# Minibinder substitutions against intraflagellar transport protein 22 homolog

The target was the intraflagellar transport protein 22 homolog from Psyllidae.

Target sequence: MKLKILILGPIMAGKTCLANILCDLTPSEGYTPTQGVRIVECEHSYSLDTSKTEIELWDTSGDHKFETVWPAFQRDAHGIIFVFNSSINNHISELLLFYDYFVTQSDLNNHKCWLIDNIKSGRGDLMIGPTLPKQLAPLQQKKIDIKSEDDILKREFNQFVSSLIRSVQQSSNSALSGF

Starting binder sequence: PITYEDYKKGNVVYFFERDKDGKLKLKIKNKDDEDEENIEDLSENLDDLDDEELVEEFYKLFRELKEEWKKEEAKQ

Predicted starting complex, target first:
Amino acid sequence: MKLKILILGPIMAGKTCLANILCDLTPSEGYTPTQGVRIVECEHSYSLDTSKTEIELWDTSGDHKFETVWPAFQRDAHGIIFVFNSSINNHISELLLFYDYFVTQSDLNNHKCWLIDNIKSGRGDLMIGPTLPKQLAPLQQKKIDIKSEDDILKREFNQFVSSLIRSVQQSSNSALSGF
Amino acid sequence: PITYEDYKKGNVVYFFERDKDGKLKLKIKNKDDEDEENIEDLSENLDDLDDEELVEEFYKLFRELKEEWKKEEAKQ
Repeated sequence: MKLKILILGPIMAGKTCLANILCDLTPSEGYTPTQGVRIVECEHSYSLDTSKTEIELWDTSGDHKFETVWPAFQRDAHGIIFVFNSSINNHISELLLFYDYFVTQSDLNNHKCWLIDNIKSGRGDLMIGPTLPKQLAPLQQKKIDIKSEDDILKREFNQFVSSLIRSVQQSSNSALSGF
Repeated sequence: PITYEDYKKGNVVYFFERDKDGKLKLKIKNKDDEDEENIEDLSENLDDLDDEELVEEFYKLFRELKEEWKKEEAKQ
């Protein structure tokens, strides 16, 4: 089985770091914003099921000058990871633009989306961050320091992938059974 | 040149850009390479394509490039 998963979010959210960690890739020296789309592959073996799932992660630019290629990102996407930093004021408003195009204007279900708030470690702010808009409230959400909590990130990602696989299989079974 | 090893390392970036003569092209580069001479064209001129045709062309070129890389690897 092959899954296409988009990584979407504003500039400086941590999308490229996320993709590198999830696919066990070596981080680049310094930071260079992605200028377009970077497509990386990894395989997932999970649980006692010996089946392997191939995953394509589409690490997309957060820069709006690439909006003309958004239809290519959306095509046949199975899931979306939204990445933002709630400590950066404009990130929630930018996130809503991505959500509107990739979820609201498409047939993609909220249950196929995962929302990551990339916050620095040392979370002494007992959830005092800004209130999320109502549209994002149904999304499964996790606050993770992507650079320092990679073990938690990978476990949560495996759960997200398993959920996507069940959702795809359940839709296929319902269509085939007819009843 | 951009290689399958670059792809497997997660270093290949795909982007649309206009050449100096104004033609829209699909291009690839190594994420860590700042040298413009190492940017490669994947496509010919795309200006006559609508949005849906651009999507189809992107997928076609992306898939063809991966198949070419895999064939080259199998010969090694």

All structures and outcomes here were computed predictions, untested by experiment.

Trial 1. Tyr59Phe+Phe62Val left predicted binding about level with the starting design, which remained the reference. In the binder's second helix, Tyr59 had hydrogen-bonded to target Lys4 and the backbone of Ala72 and Arg75. Phenylalanine, lacking the hydroxyl, lost these bonds but still lay against target Trp58 and Arg75, while the smaller Val62 only grazed target Ile39. The hydrogen bonds therefore seemed dispensable.

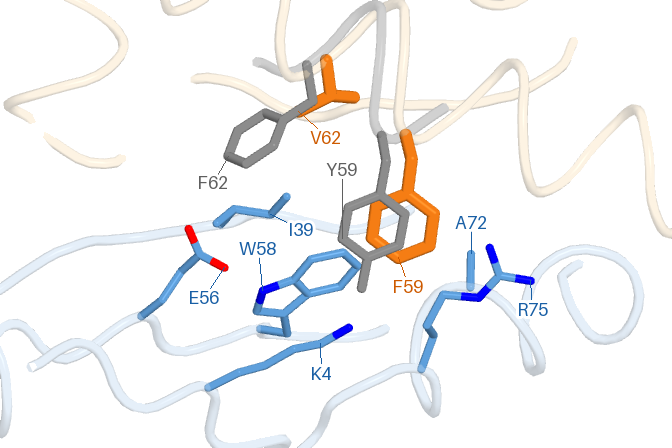
Tyr59Phe+Phe62Val, with old side chains in gray, new ones in orange, and target Lys4, Ile39, Trp58, Ala72 and Arg75 in blue. Dashes in these pictures mark polar contacts in a single prediction; the text counts only contacts that most of the models share.

Trial 2. Glu34Thr made no appreciable difference to predicted binding and was not kept. Neither residue at this binder loop position held a lasting contact with the target, which probably explained why removing the charge mattered little.

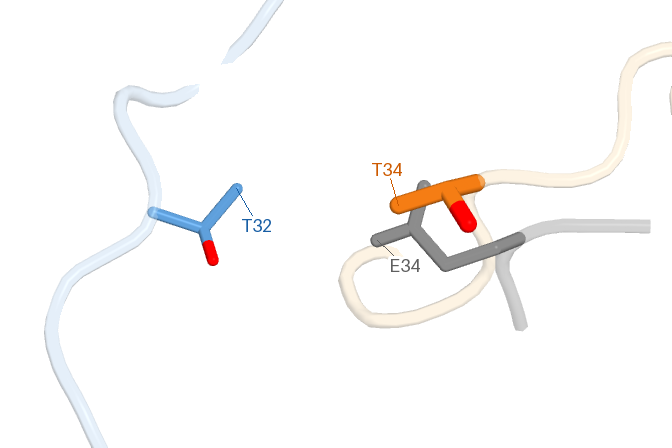
Glu34Thr, shown with target Thr32.

Trial 3. Tyr7Leu+Lys9Val was predicted to diminish binding sharply and was discarded. Tyr7, in the binder's first helix, had rested against target Glu41 and hydrogen-bonded to it. Leucine, shorter and nonpolar, did neither, and the binder shifted on the target. Binder position 9 only brushed target Leu25 before and after, so losing Tyr7 was the likelier cause, although it was not tested alone.

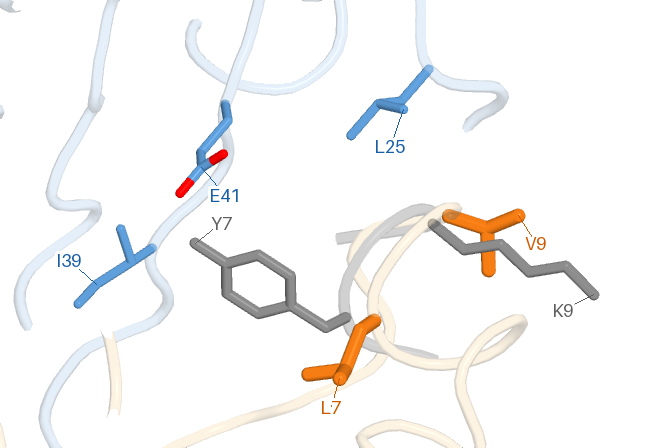
Tyr7Leu+Lys9Val, shown with target Leu25, Ile39 and Glu41.

Trial 4. Tyr7Arg+Phe58Tyr also greatly diminished predicted binding, and the reference stood. Arg7 formed no stable contact with target Glu41 despite its complementary charge. In the second helix, binder Phe58 had nestled against target Val37 and Trp58, whereas Tyr58 lost both contacts as the binder moved. A hydroxyl may have suited that hydrophobic patch poorly, but either substitution could have been responsible.

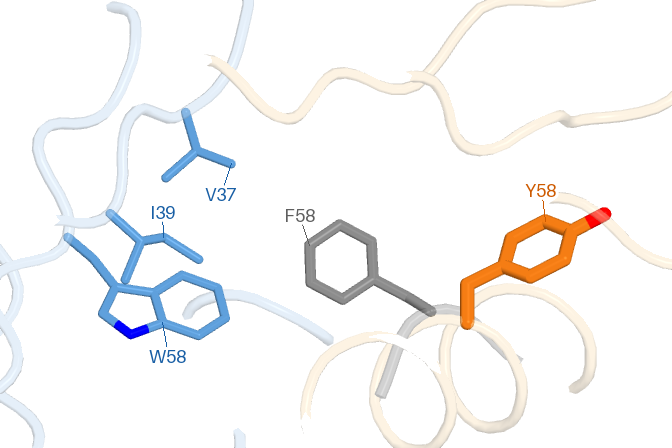
Phe58Tyr, shown with target Val37, Ile39 and Trp58.

Trial 5. With Lys29Gln, predicted binding was essentially unchanged, and the reference was retained. Lys29, on the binder's second strand, had donated a hydrogen bond to target Gln35, while the shorter glutamine found no regular partner. That bond apparently contributed little.

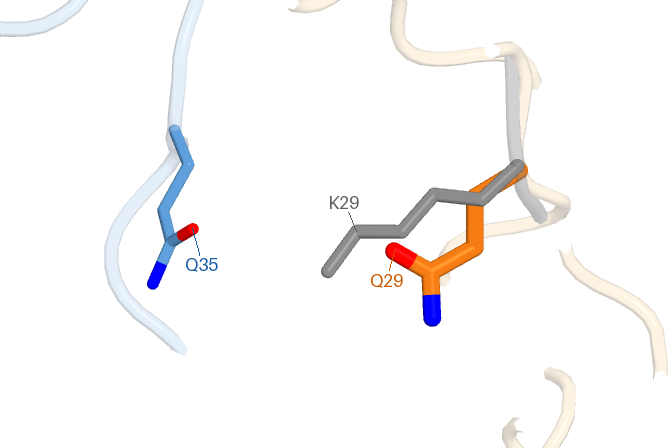
Lys29Gln, shown with target Gln35.

Trial 6. Tyr7Lys+Lys31Trp+Tyr59Val+Lys66Gly was predicted to diminish binding severely and was dropped. The variant could not be placed reliably, so its contacts were unknown. Besides both tyrosines, it gave up binder Lys31, which had touched target Ser28 and Arg38, and binder Lys66, which had formed salt bridges with target Glu41 and Glu56. Glycine also tends to destabilize helices, but no single cause could be identified.

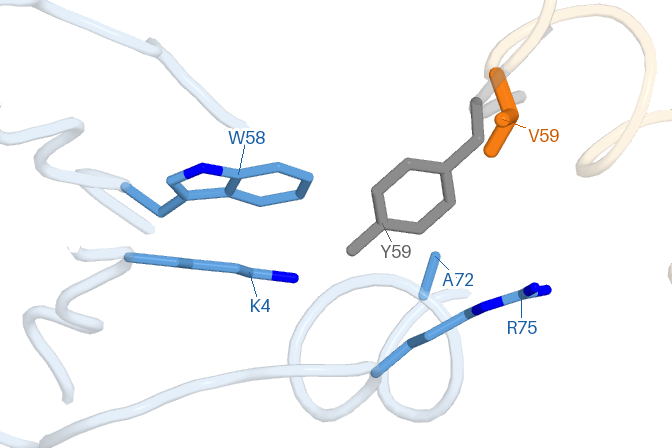
Tyr59Val, with the variant overlaid on the reference pose, beside target Lys4, Trp58, Ala72 and Arg75.

Trial 7. Tyr59Leu was predicted to boost binding, and this variant became the reference. Leu59 sat against target Ala72 and Arg75, giving up the tyrosine's hydrogen bonds and its contact with target Trp58. Elsewhere, binder Asp51 came to touch target Thr68. A compact aliphatic side chain may have fitted the alanine methyl and the arginine's hydrocarbon stem better than an aromatic ring did.

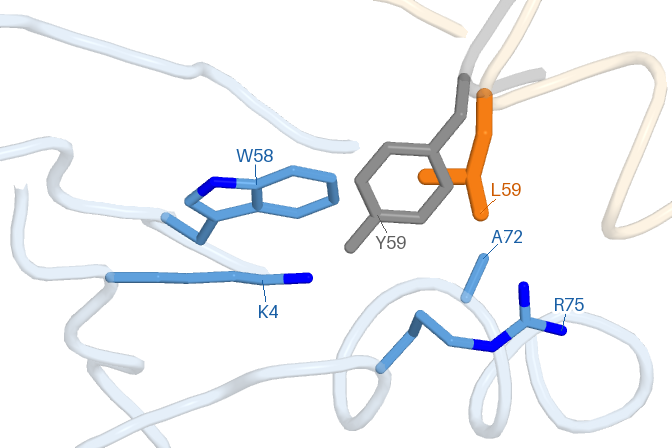
Tyr59Leu, shown with target Lys4, Trp58, Ala72 and Arg75.

Trial 8. Phe15Met+Phe16Tyr+Lys31Phe+Val55Ile diminished predicted binding and was set aside. On the binder's first strand, position 15 stayed marginal, while Tyr16 kept target Val69 and added contacts, including a backbone hydrogen bond with target Gln35. Phe31 lay against target Ser28 and Tyr31 but lost the lysine's hydrogen bond to Ser28. Ile55 additionally reached target Arg75, and binder Leu59 lost target Ala72. The contacts did not readily explain the decline, since much of the interface looked richer.

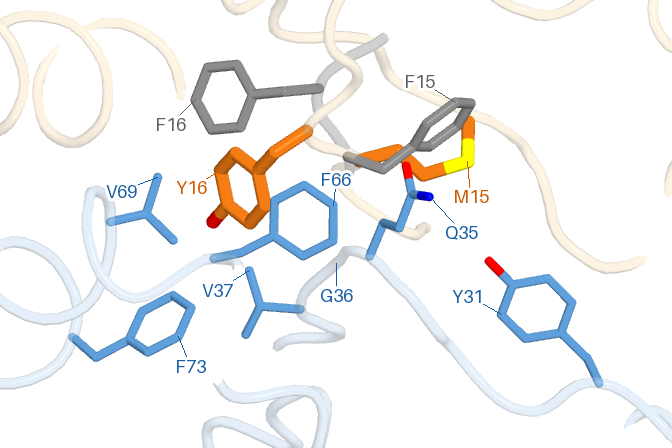
Phe15Met+Phe16Tyr, shown with target Gln35, Gly36, Val37, Val69 and Phe73.

Trial 9. Leu54Ile was predicted to leave binding much the same and was not adopted. Leu54, in the binder's second helix, had only skimmed target Thr68 and Val69, and isoleucine skimmed Val69 alone. The position seemed too peripheral for side-chain branching to matter.

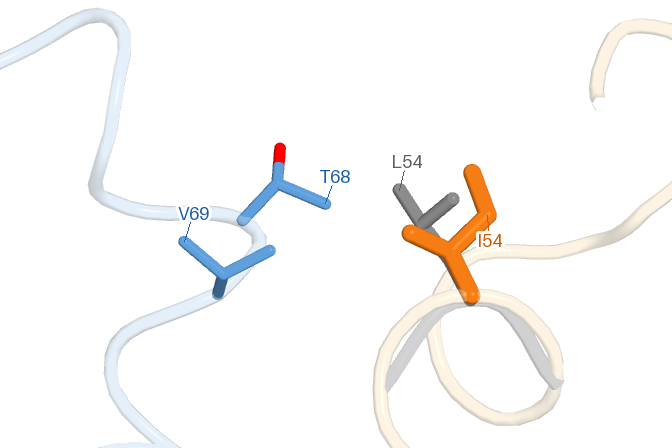
Leu54Ile, shown with target Thr68 and Val69.

Trial 10. Phe16Ile had little effect on predicted binding, so the reference stayed. Isoleucine preserved the contact with target Val69, suggesting that a smaller hydrophobic residue could replace the ring. Meanwhile, binder Phe15 gained a contact with target Gln35, and binder Phe58 lost one with target Val37.

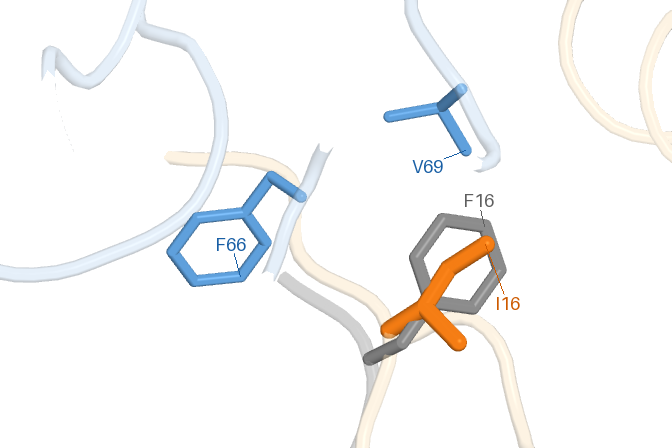
Phe16Ile, shown with target Phe66 and Val69.

Trial 11. Gly10Asp was predicted to diminish binding greatly and was rejected. The backbone of this binder loop glycine had hydrogen-bonded to target Arg38. Aspartate lost that bond and lay against hydrophobic target Val40 without forming a salt bridge to the arginine. Binder Tyr7 also lost its packing against target Glu41. The loop probably needed glycine's small size or backbone freedom to approach the target closely.

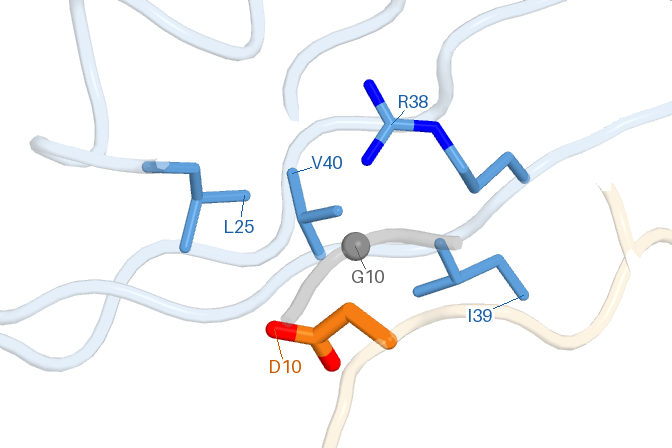
Gly10Asp, shown with target Leu25, Arg38, Ile39 and Val40.

Trial 12. Leu59Phe diminished predicted binding, so leucine was retained. The ring kept target Ala72 and Arg75 and added Trp58, but neighboring binder Phe62 lost contact with target Glu56. Leucine had now outperformed both tyrosine and phenylalanine, which pointed to the ring's bulk or shape as the drawback, more than the hydroxyl.

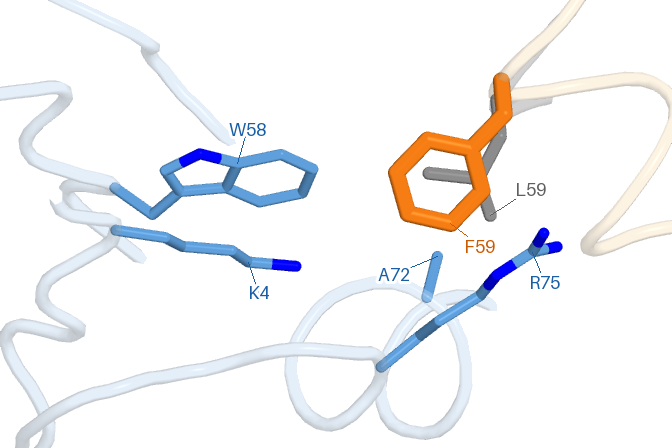
Leu59Phe, shown with target Lys4, Trp58, Ala72 and Arg75.

Trial 13. Tyr7Phe+Val13Glu+Tyr14Asn+Leu54Met was predicted to diminish binding drastically and was discarded. No dependable placement emerged. In the reference, binder Val13 had touched target Thr34, Gly36 and Arg38, while binder Tyr14 had paired backbone to backbone with target Val37 and covered Val37 and Ile39. Losing that hydrophobic cover, or the Tyr7 hydroxyl, could have been costly, but the effects were not separable.

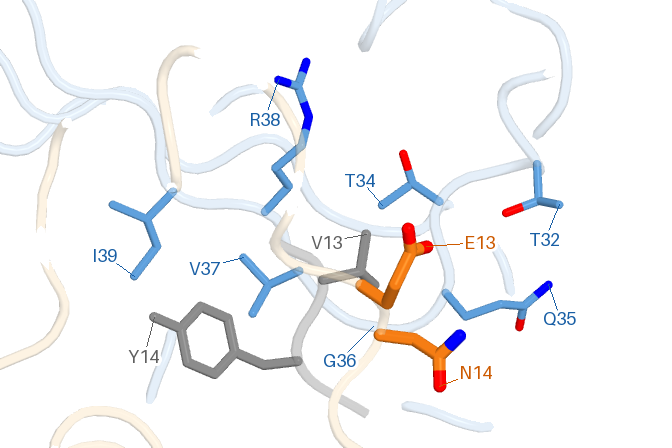
Val13Glu+Tyr14Asn, shown with target Thr34, Gly36, Val37, Arg38 and Ile39.

Trial 14. Val13Asp+Tyr14Phe+Val55Thr+Phe62Ile boosted predicted binding, and all four substitutions entered the reference. On the binder's first strand, Asp13 hydrogen-bonded to the backbone of target Gln35, as a valine side chain could not. Phe14 kept the backbone bond with target Val37 and the contact with Ile39. In the binder's second helix, Thr55 retained target Pro71 and Ala72 and added Arg75, while Ile62 kept target Ile39 but lost Glu56 and Trp58. A polar partner for the target's loop backbone may have helped, although no substitution could be credited individually.

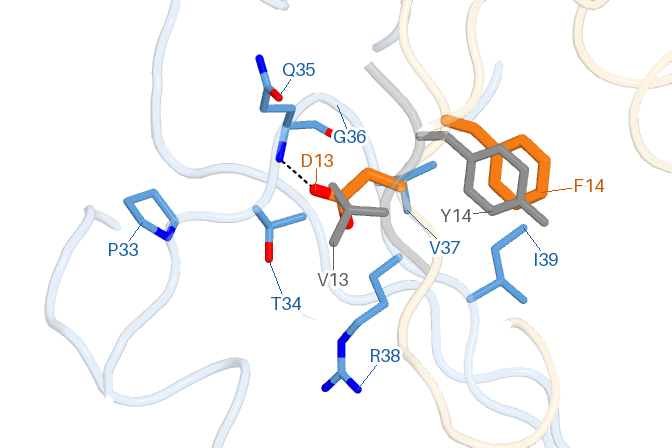
Val13Asp+Tyr14Phe, shown with target Thr34, Gln35, Val37, Arg38 and Ile39.

Trial 15. Phe14Ala+Lys31Tyr+Leu59Gln+Ile62Val was predicted to diminish binding steeply and was not carried forward. Ala14 kept its backbone bond but no longer reached target Ile39, which Val62 scarcely touched. Gln59 retained target Arg75 but lost Trp58 and Ala72, both touched by leucine in this reference. Tyr31 lacked the lysine's hydrogen bonds to target Thr32 and Thr34. Thinner hydrophobic packing was a plausible cause, and new bonds from binder Asp13 to the target backbone did not rescue the variant.

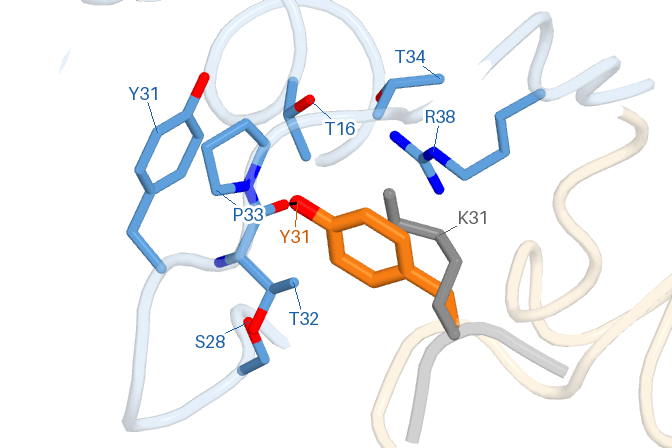
Lys31Tyr, shown with target Thr16, Thr32, Thr34 and Arg38.

Trial 16. Phe16Ile+Lys29Ile was predicted to boost binding and became the reference. Ile16 kept target Val69 but lost Thr68, and Ile29 gave up the hydrogen bond to target Gln35. Binder Phe58 gained target Phe73, while binder Lys31 lost its hydrogen bonds and sat near the like charge of target Arg38. Repacking around Phe58 may have helped, but the contacts offered no clear explanation. Phe16Ile alone had been neutral on an earlier reference, so the gain could have come from Ile29, the pairing or the changed background.

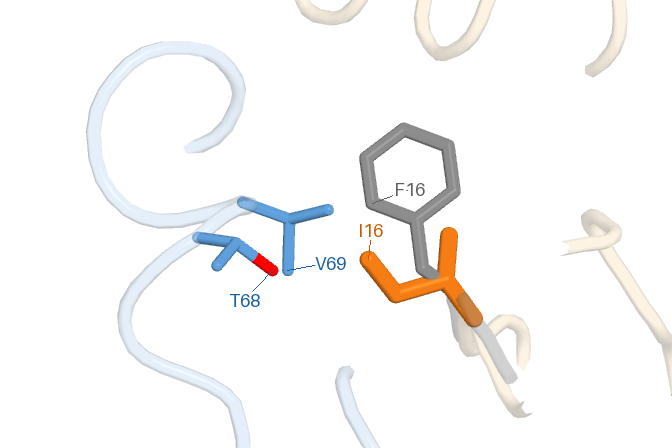
Phe16Ile, shown with target Thr68 and Val69.

The best design overall was that of trial 16, with predicted binding far above the start and a confidently modelled interface. It carried Val13Asp+Tyr14Phe+Phe16Ile+Lys29Ile+Val55Thr+Tyr59Leu+Phe62Ile.

Final binder sequence: PITYEDYKKGNVDFFIERDKDGKLKLKIINKDDEDEENIEDLSENLDDLDDEELTEEFLKLIRELKEEWKKEEAKQ

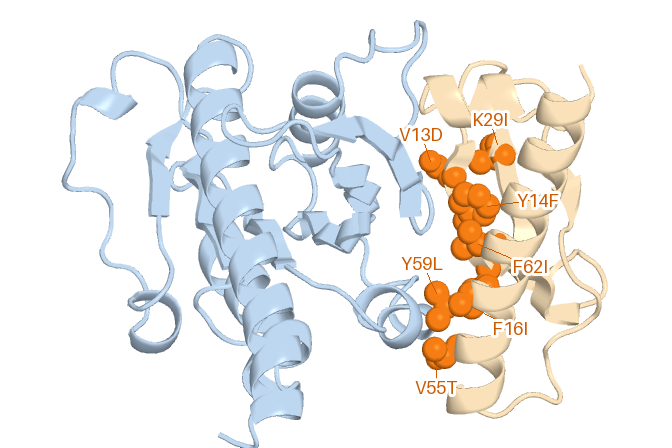
The final complex, with the target in pale blue, the binder in pale orange and side chains that differ from the start as orange spheres.

Along the target strand from Val37 to Glu41, the predictions favored a binder with glycine at position 10 for the backbone bond to target Arg38, and tyrosine at 7 to meet target Glu41. They also favored an aromatic residue at 14, pairing with the backbone of target Val37 and covering Ile39. In the best design, binder Asp13 bonded to the adjoining target loop, Ile62 added hydrophobic cover, and Lys66 bridged to target Glu41 and Glu56, though none was tested alone.

Against the target helix from Thr68 to Arg75, the clearest preference was for leucine at binder position 59 over either aromatic residue tried. It was accompanied by phenylalanine at 58, a small threonine or valine at 55, and a hydrophobic isoleucine or phenylalanine at 16. Binder positions 34 and 54 tolerated the changes tried, and position 29 did not need its hydrogen bond.

The predictions argued most directly against aspartate at binder position 10 and a ring at 59. Less certainly, because the substitutions came in groups, they disfavored replacing binder Tyr7, adding a hydroxyl at 58, and placing small or polar residues at 14 and 59. Overall, they favored well-fitting hydrophobic side chains around preserved backbone bonds, while extra contacts or an opposite charge alone were no assurance of a gain.